# An antibody Fv against a DUF904 protein from Bradyrhizobium

The target is a small DUF904 domain-containing protein from Bradyrhizobium, possibly one domain of a longer chain. The site is mostly helical, mixing leucines with charged side chains, and includes a short connecting loop. Every structure and outcome described here is computed, and none is measured.

Target sequence: MDELRQIELDVVDGERRLAELEALLIELKQLNEDTTKVQAEFEVTRKNQLDREQSRQRLLSLLHP

Starting Fv: VH: QVQLVQSGAEVKKPGSSVKVSCKVSGGYFFFTSTNWVRQAPGQGLEWMGRIFPFLGTTNYAQKFQGRVTITADESTSTAYMELSSLRSEDTAVYYCARPIGGVMFEIWGQGTMVTVSS VL: DIQMTQSPSSLSASVGDRVTITCQASQDIGYVLNWYQHKPGKAPNLLISDLRPPITGVPSRFSGSGSGTHFTFTISSLQPEDIATYYCQHPHTAEGTTFGQGTKLEIK

Co-folded model of the target and the binder:
């Protein structure tokens, strides 16, 4: 239960982090600034978020076989 | 939801420095720029500069180049603006501002009155 | 350097009037222009973004138009609460961001 609660908090945090990185990408594009570093961080964050979502699904499957 | 809370009013002597803080709550600090805008009595809004904490970069308006330093502390979600060599014309309300998904300033702090007088 | 010049510097009008404020850019900025409202003792408030319809919670009487170097901000029917100073703004990378000098609006 505490493990499930923690992974759900991490999923919500990851969603917020992705939204903030997208906002920064938009800001930099409108300023005609280099987006390379932010795009790289977005892709890493997106991959980590997918991994967290998969972990949540595996935990749910173990709790409700 | 996102709020910017600034430090309190200050009275300073000419030639000194002031450092105004801007704490972000209810949202992420690190990925959005924090901008500083001032308004002197009877004058318009004047952009001073900004910081991109994630990138570690700053931009300063040419008028303030050499006198302004903008910094960020991620651990406290706080940006700072320091203006040195203060003069009476630096008497103003200083605002921090942040965009939400573009370059327009959607979220503003409450303002910090800085008075420079003998 | 891009400079934004507003006209007029001040304006006095009656409740219900149509009010128009202009902003001129020193060079072609396309459609990239924002309008802010600033009331005494309050932080500035964004009204118009890139000449789009008002942001959620902004009354429909506020609108922006124009392109290139000439832009207008319109209040279709002036209300008592619209007493403020209005600023145009163009963001850019080289100089940061630029505000017009402001237009002070008063009610007769």
């Amino acid at each position: 239960m505490d493990e499930l609660r923690q992974i759900e908090l991490d999923v919500v945090d990851g969603e917020r982090r992705l939204a903030e990185l997208e906002a920064l990408l938009i800001e930099l594009k409108q300023l005609n600034e280099d987006t390379t570093k932010v795009q790289a961080e977005f892709e890493v964050t997106r991959k980590n978020q997918l991994d967290r979502e998969q972990s949540r699904q595996r935990l749910l499957s173990l709790l409700h076989p | 939801q996102v709020q910017l809370v600034q430090s309190g009013a200050e009275v300073k002597k000419p030639g000194s420095s002031v450092k105004v803080s801007c704490k972000v709550s209810g949202g992420y600090f690190f990925f959005t720029s924090t901008n500083w805008v001032r308004q002197a009595p009877g004058q318009g809004l004047e952009w001073m500069g900004r910081i991109f904490p994630f990138l570690g970069t700053t931009n300063y308006a040419q008028k303030f180049q050499g006198r302004v330093t903008i910094t960020a502390d991620e651990s406290t979600s706080t940006a700072y603006m320091e203006l040195s060599s203060l003069r009476s014309e630096d008497t103003a309300v200083y605002y921090c501002a942040r965009p939400i998904g573009g370059v327009m300033f959607e979220i503003w702090g409450q303002g910090t009155m800085v008075t420079v007088s003998s | 350097d891009i400079q934004m010049t507003q006209s007029p510097s001040s304006l006095s009008a009656s409740v219900g009037d149509r009010v128009t404020i202009t902003c001129q850019a020193s060079q072609d900025i396309g459609y990239v222009l924002n309008w802010y409202q600033h009331k005494p003792g309050k932080a500035p408030n964004l009204l118009i973004s890139d000449l789009r319809p008002p942001i959620t919670g902004v009354p429909s009487r506020f609108s922006g138009s124009g392109s290139g170097t000439h832009f207008t901000f319109t209040i279709s029917s002036l209300q008592p609460e619209d007493i403020a100073t209005y600023y145009c703004q163009h963001p850019h990378t080289a100089e940061g961001t630029t505000f017009g000098q402001g237009t002070k609006l008063e009610i007769k």

Numbering runs sequentially along each chain, without an antibody numbering scheme. The site stretches roughly from target Asp13 to Glu41. Each mutant is compared with the reference, the best design so far, which is initially the starting Fv.

## The flanks of the site and the contacts around Glu27

The first mutant combines heavy-chain Tyr28Arg and Pro99Lys. Tyr28, in CDR-H1, hydrogen-bonds to the backbone of target Asp13 and lies against Arg16, Arg17 and Glu20, while Pro99, in CDR-H3, grazes target Glu27. The pair is predicted to weaken binding. The mutant cannot be placed reliably on the target, so its contacts are unknown. Repulsion from the two target arginines is plausible, but either substitution could be responsible.

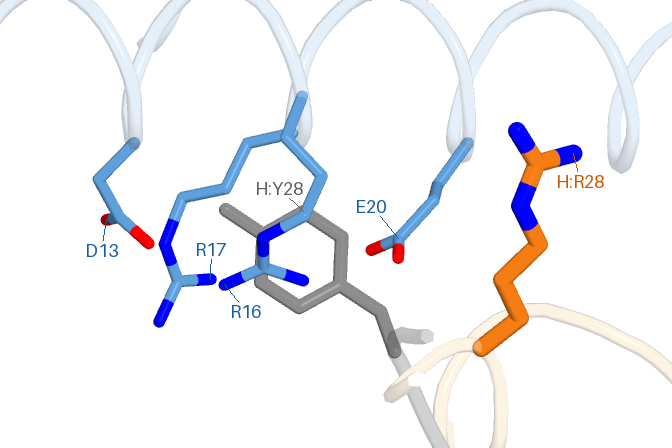
Heavy-chain Tyr28Arg beside target Asp13, Arg16, Arg17 and Glu20, with the old side chain gray, the new one orange and the target's residues blue. These views use one predicted model apiece and draw its polar contacts as dashes; the discussion ignores those that don't recur across predictions.

Heavy-chain Leu55Arg replaces a CDR-H2 leucine that rests on target Leu28 and Lys37. Predicted affinity decreases, and no dependable pose emerges. Arginine probably suits neither partner, bringing charge to a leucine and like charge to a lysine.

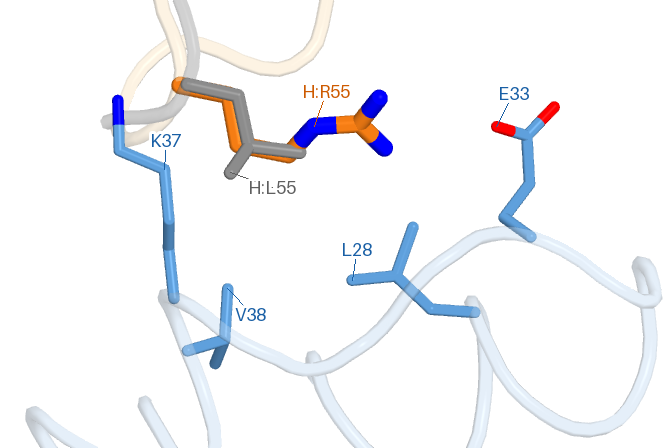
Heavy-chain Leu55Arg with target Leu28, Glu33, Lys37 and Val38.

Heavy-chain Pro99Ser changes only the proline at the fringe of target Glu27. The modelled interaction gets much weaker, with an uncertain binding mode. So faint a contact does not explain the loss; the rigid proline may instead help shape CDR-H3.

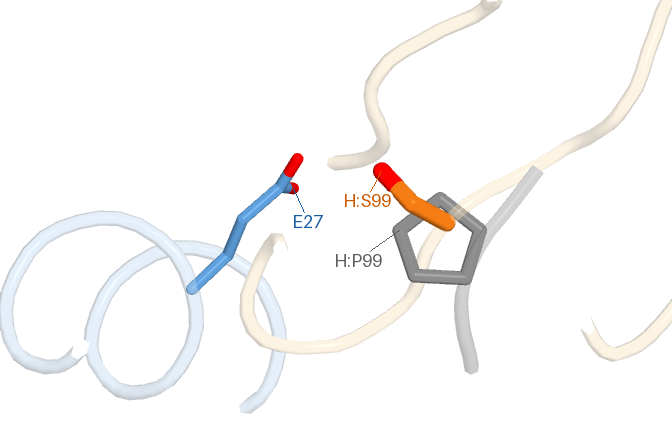
Heavy-chain Pro99Ser laid onto the reference pose, near target Glu27.

In CDR-H1, heavy-chain Ser33Thr adds a methyl group to a serine that hydrogen-bonds to target Glu27. This is predicted to be very harmful, and the pose becomes unreliable. Threonine keeps the hydroxyl, so its branch may crowd the site or turn that hydroxyl away from the carboxylate.

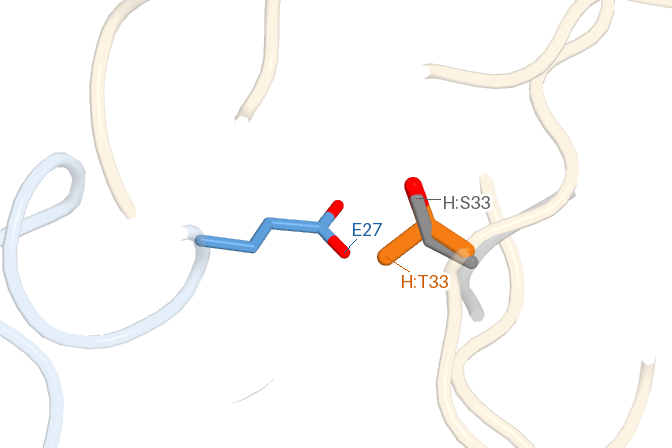
Heavy-chain Ser33Thr superimposed on the reference pose, beside target Glu27.

Heavy-chain Tyr28Arg returns, now with light-chain Thr93Ile. The tyrosine contacts target Asp13, Arg16, Arg17 and Glu20, and the CDR-L3 threonine meets target Leu31 and Asn32. Predicted affinity falls, and the model settles on no clear arrangement. Both arginine-28 mutants fare similarly, which casts suspicion on that residue without clearing the isoleucine.

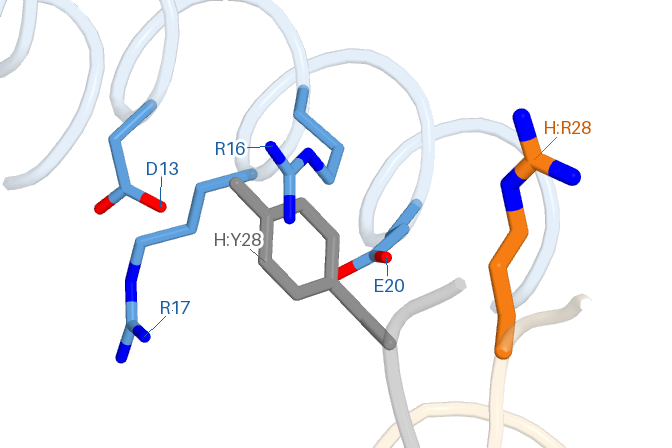
Heavy-chain Tyr28Arg among target Asp13, Arg16, Arg17 and Glu20.

Heavy-chain Gly102Asn gives a side chain to a CDR-H3 glycine that skims target Ile26, Glu27 and Gln30. The substitution is predicted to weaken binding and leaves the pose in doubt. The loop may need glycine's small size or backbone freedom to approach the helix.

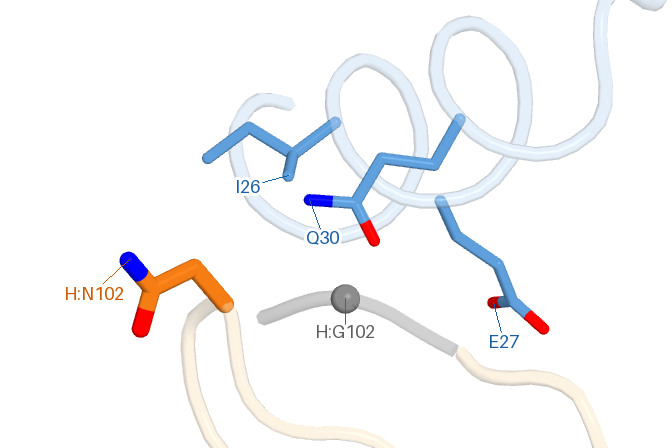
Heavy-chain Gly102Asn laid onto the reference pose, with target Ile26, Glu27 and Gln30.

## The aromatic residues and neighbouring loops

Heavy-chain Tyr28Pro and Phe54Val remove two aromatic rings. Tyr28 covers the patch around target Arg16 and Arg17; Phe54, in CDR-H2, contacts target Leu24, Lys37, Val38 and Glu41 and hydrogen-bonds through its backbone to Lys37. Predicted affinity decreases sharply, with no trustworthy pose. Valine may cover too little surface and proline may distort CDR-H1, but their effects cannot be separated.

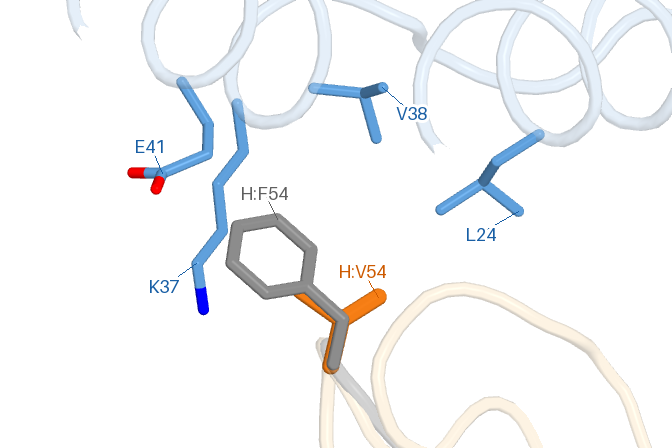
Heavy-chain Phe54Val placed in the reference pose, with target Leu24, Lys37, Val38 and Glu41.

The next mutant carries heavy-chain Phe52Pro and Val103Asn. Phe52, in CDR-H2, lies over target Leu24, Glu27, Leu28 and Leu31. Val103, in CDR-H3, touches target Glu27, Gln30 and Leu31, with a backbone hydrogen bond to Gln30. The modelled interaction gets far weaker and its geometry is unresolved. Proline may lack the necessary reach, and asparagine may be too polar beside Leu31.

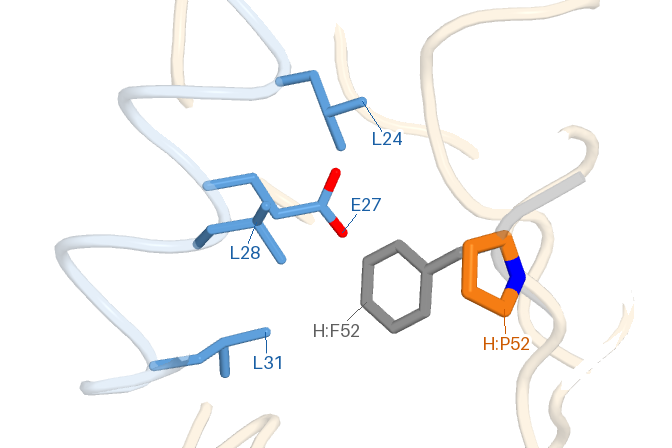
Heavy-chain Phe52Pro overlaid on the reference pose, with target Leu24, Glu27, Leu28 and Leu31.

Heavy-chain Arg50Lys and Gly101Gln alter a CDR-H2 arginine lying against target Leu31 and a CDR-H3 glycine that brushes target Ala23 and Ile26. Together they are predicted to weaken binding greatly. No credible pose is available, and the old contacts do not reveal which substitution matters.

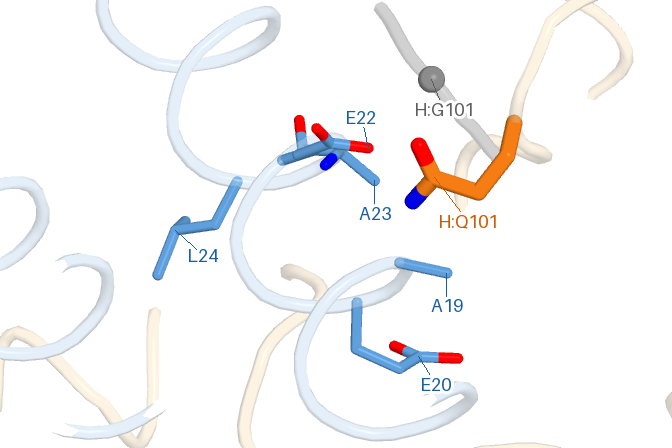
Heavy-chain Gly101Gln laid onto the reference pose, near target Ala19, Glu20, Glu22, Ala23 and Leu24.

Heavy-chain Tyr28Lys, on its own, replaces the ring that meets target Asp13, Arg16, Arg17 and Glu20. It is predicted to be harmful, and placement is again uncertain. Together with the arginine mutants, this suggests that positive charge is unwelcome beside the target's arginine pair.

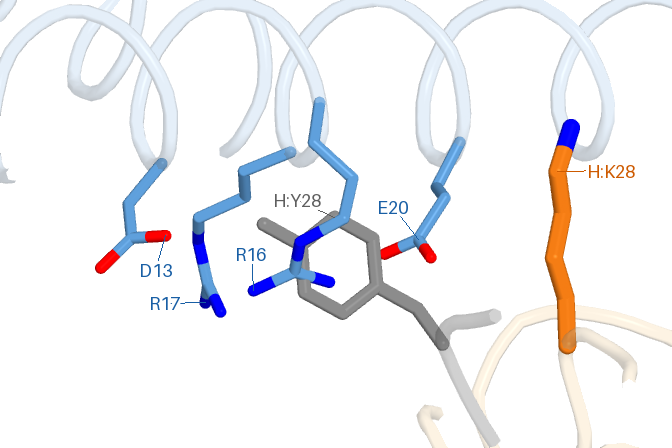
Heavy-chain Tyr28Lys with target Asp13, Arg16, Arg17 and Glu20.

Heavy-chain Phe54Ile and Gly102Glu change the ring against target Leu24, Lys37, Val38 and Glu41, and the glycine near target Ile26, Glu27 and Gln30. Predicted affinity drops steeply, leaving no well-defined complex. Isoleucine may be a poor substitute for a flat ring, while glutamate brings bulk and like charge toward Glu27. Either could account for the result.

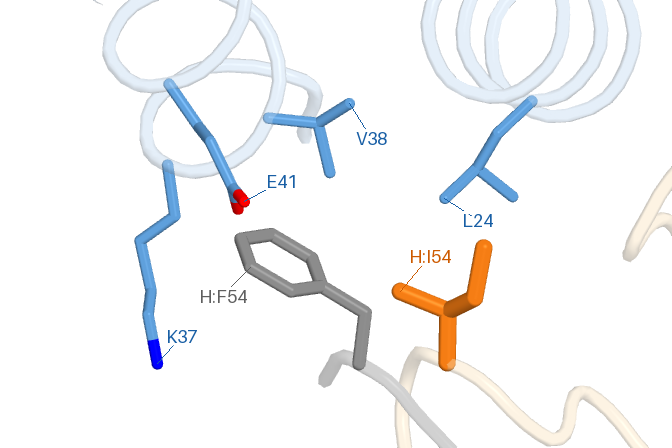
Heavy-chain Phe54Ile with target Leu24, Lys37, Val38 and Glu41.

## The end of the helix and the Glu33 loop

Heavy-chain Phe52Arg comes with light-chain His92Gly. The phenylalanine covers target Leu24, Glu27, Leu28 and Leu31, whereas the CDR-L3 histidine only grazes Leu31. The modelled interaction gets stronger, and this mutant becomes the reference, with both substitutions carried forward. Arg52 forms salt bridges with target Glu27 and Glu33, and Gly92 remains marginal. Light-chain Ala94 gains contact with target Glu33 as light-chain Thr93 loses Leu31. A long cation linking two carboxylates is the likeliest explanation, although the glycine's share is not isolated.

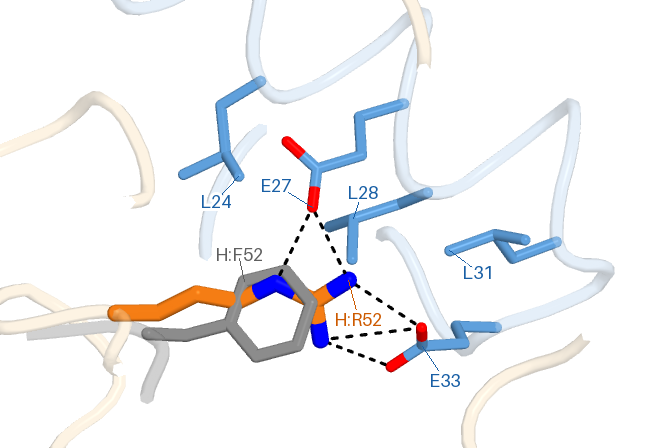
Heavy-chain Phe52Arg with target Leu24, Glu27, Leu28, Leu31 and Glu33.

Heavy-chain Gly26Ser and Val103Ser modify a CDR-H1 glycine at the edge of target Arg16 and the valine against target Glu27, Gln30 and Leu31. Predicted affinity decreases. Ser26 stays peripheral. Ser103 keeps the backbone bond and the Leu31 contact and adds a hydrogen bond to Gln30, but loses Glu27. Heavy-chain Thr32 also gains contact with target Ala23, while heavy-chain Tyr28 no longer lies against Arg17. The added hydrogen bond may not repay the lost packing, though Ser26 could contribute.

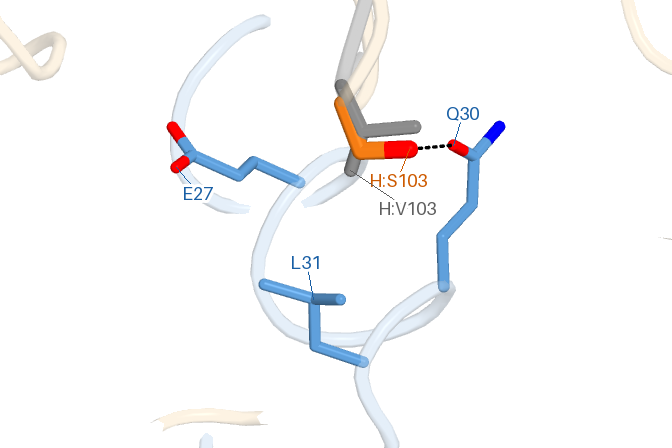
Heavy-chain Val103Ser beside target Glu27, Gln30 and Leu31.

Heavy-chain Arg50His is paired with light-chain Ala94Gly. In this reference Arg50 lightly touches target Glu27, Leu31 and Glu33, and Ala94 sits against Glu33. The combination is predicted to weaken binding. His50 makes no consistent target contact, and Gly94 only brushes Glu33. Losing positive charge near two glutamates, losing the alanine methyl, or both may be the cause.

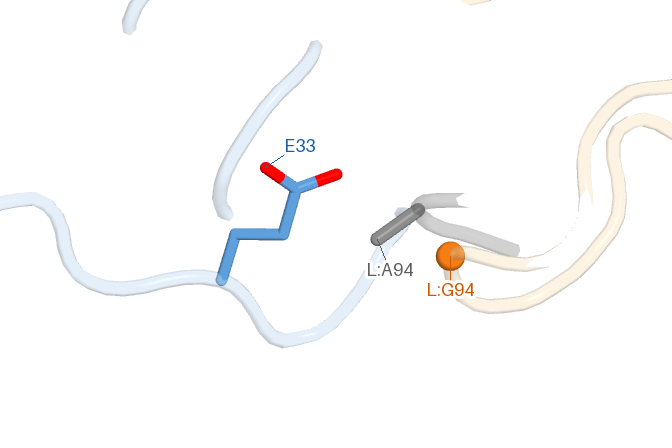
Light-chain Ala94Gly next to target Glu33.

## The helix from Arg16 to Ile26

Heavy-chain Tyr28Asp replaces a tyrosine that now contacts target Arg17 and Glu20, hydrogen-bonding to the first and, through backbone, to the second. The substitution is predicted to be harmless, with no clear gain, so the reference stays. Asp28 touches Glu20, placing like charges close together, and heavy-chain Arg52 picks up target Leu28. The ring thus appears dispensable in this background. Nearby target arginines may offset the repulsion, although no salt bridge appears.

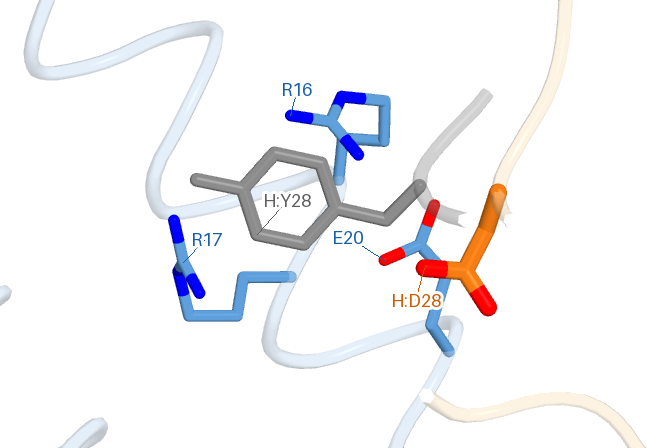
Heavy-chain Tyr28Asp with target Arg16, Arg17 and Glu20.

Heavy-chain Thr32Tyr enlarges a CDR-H1 residue that hardly reaches target Glu20. Predicted affinity increases, and Tyr32 joins the reference. It lies against Glu20 and hydrogen-bonds to it, probably because the longer side chain spans a gap that threonine cannot. Heavy-chain Arg52 gains contact with target Leu28, while heavy-chain Tyr28 gives up its packing against Arg17 and Glu20 and its backbone bond to Glu20.

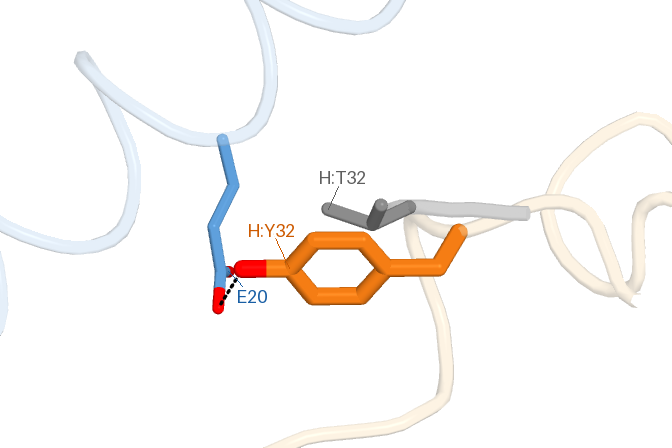
Heavy-chain Thr32Tyr beside target Glu20.

Heavy-chain Ile100Glu and Gly101Arg change adjacent CDR-H3 residues, each in only glancing contact with target Ala23. The pair is predicted to strengthen binding, and both enter the reference. Arg101 forms a salt bridge with target Glu22 and lies along Ile26, while Glu100 stays at the margin of Ala23. Arginine's charged tip and aliphatic stem suit these two partners, making it the likelier contributor, but it is not tested alone.

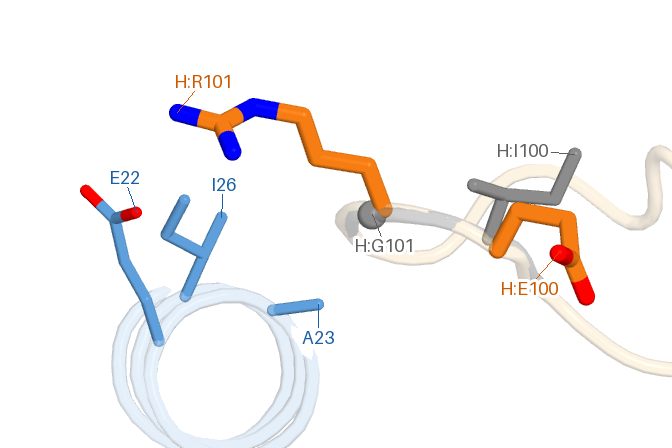
Heavy-chain Gly101Arg and Ile100Glu with target Glu22, Ala23 and Ile26.

## The Leu28, Leu31 and Lys37 surface

Heavy-chain Leu55Lys accompanies light-chain Gly92Glu. The leucine nestles against target Leu28, Lys37 and Val38, and the glycine skims target Leu31. The modelled interaction gets much weaker, with no reliable pose, and neither substitution is kept. As with Leu55Arg, a cation probably fits poorly on this largely nonpolar patch beside Lys37, though the glutamate may add its own penalty.

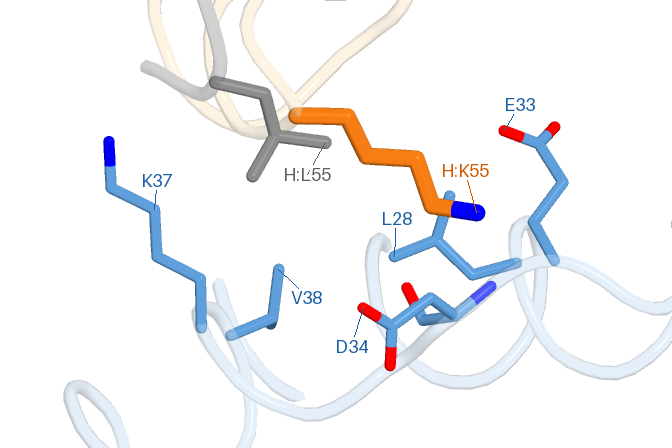
Heavy-chain Leu55Lys laid onto the reference pose, with target Leu28, Glu33, Asp34, Lys37 and Val38.

## The interface as a whole

The best design carries heavy-chain Thr32Tyr, Phe52Arg, Ile100Glu and Gly101Arg, plus light-chain His92Gly. Its predicted binding is far stronger than that of the starting Fv, and its interface is modelled with confidence.

Final Fv: VH: QVQLVQSGAEVKKPGSSVKVSCKVSGGYFFFYSTNWVRQAPGQGLEWMGRIRPFLGTTNYAQKFQGRVTITADESTSTAYMELSSLRSEDTAVYYCARPERGVMFEIWGQGTMVTVSS VL: DIQMTQSPSSLSASVGDRVTITCQASQDIGYVLNWYQHKPGKAPNLLISDLRPPITGVPSRFSGSGSGTHFTFTISSLQPEDIATYYCQHPGTAEGTTFGQGTKLEIK

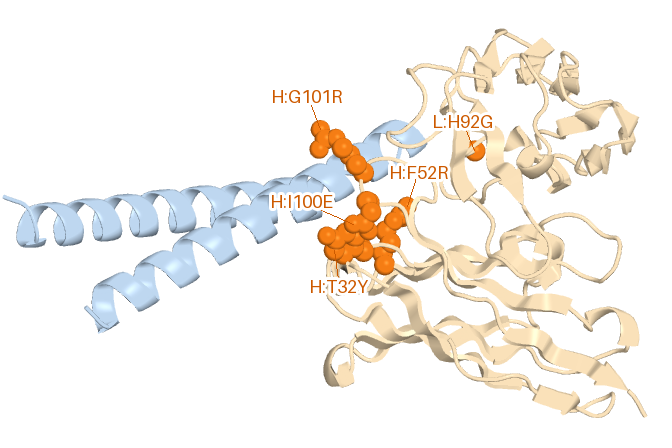
The final complex, with the target pale blue, the binder pale orange and side chains that differ from the start as orange spheres.

The predictions favor a binder that meets the target's glutamates with cations and hydrogen-bond donors. Heavy-chain Arg52 bridges target Glu27 and Glu33, Arg101 pairs with Glu22, Tyr32 reaches Glu20, and the small, unbranched Ser33 bonds to Glu27. The evidence for both arginines comes from double mutants.

Around these polar contacts, the models favor nonpolar side chains: heavy-chain Phe31 against target Arg17, Glu20 and Leu21, Phe54 and Leu55 around Lys37 and Val38, and Val103 beside Gln30 and Leu31. Light-chain Ala94 adds a small contact at target Glu33. Heavy-chain Pro99 and Gly102 appear worth keeping, perhaps for loop shape, as does Arg50, with less certainty.

The predictions disfavor positive charge at heavy-chain positions 28 and 55, where the target presents its own cations. They also argue against threonine at heavy-chain 33 and, from paired substitutions only, against losing the ring at 54 or placing a polar residue at 103.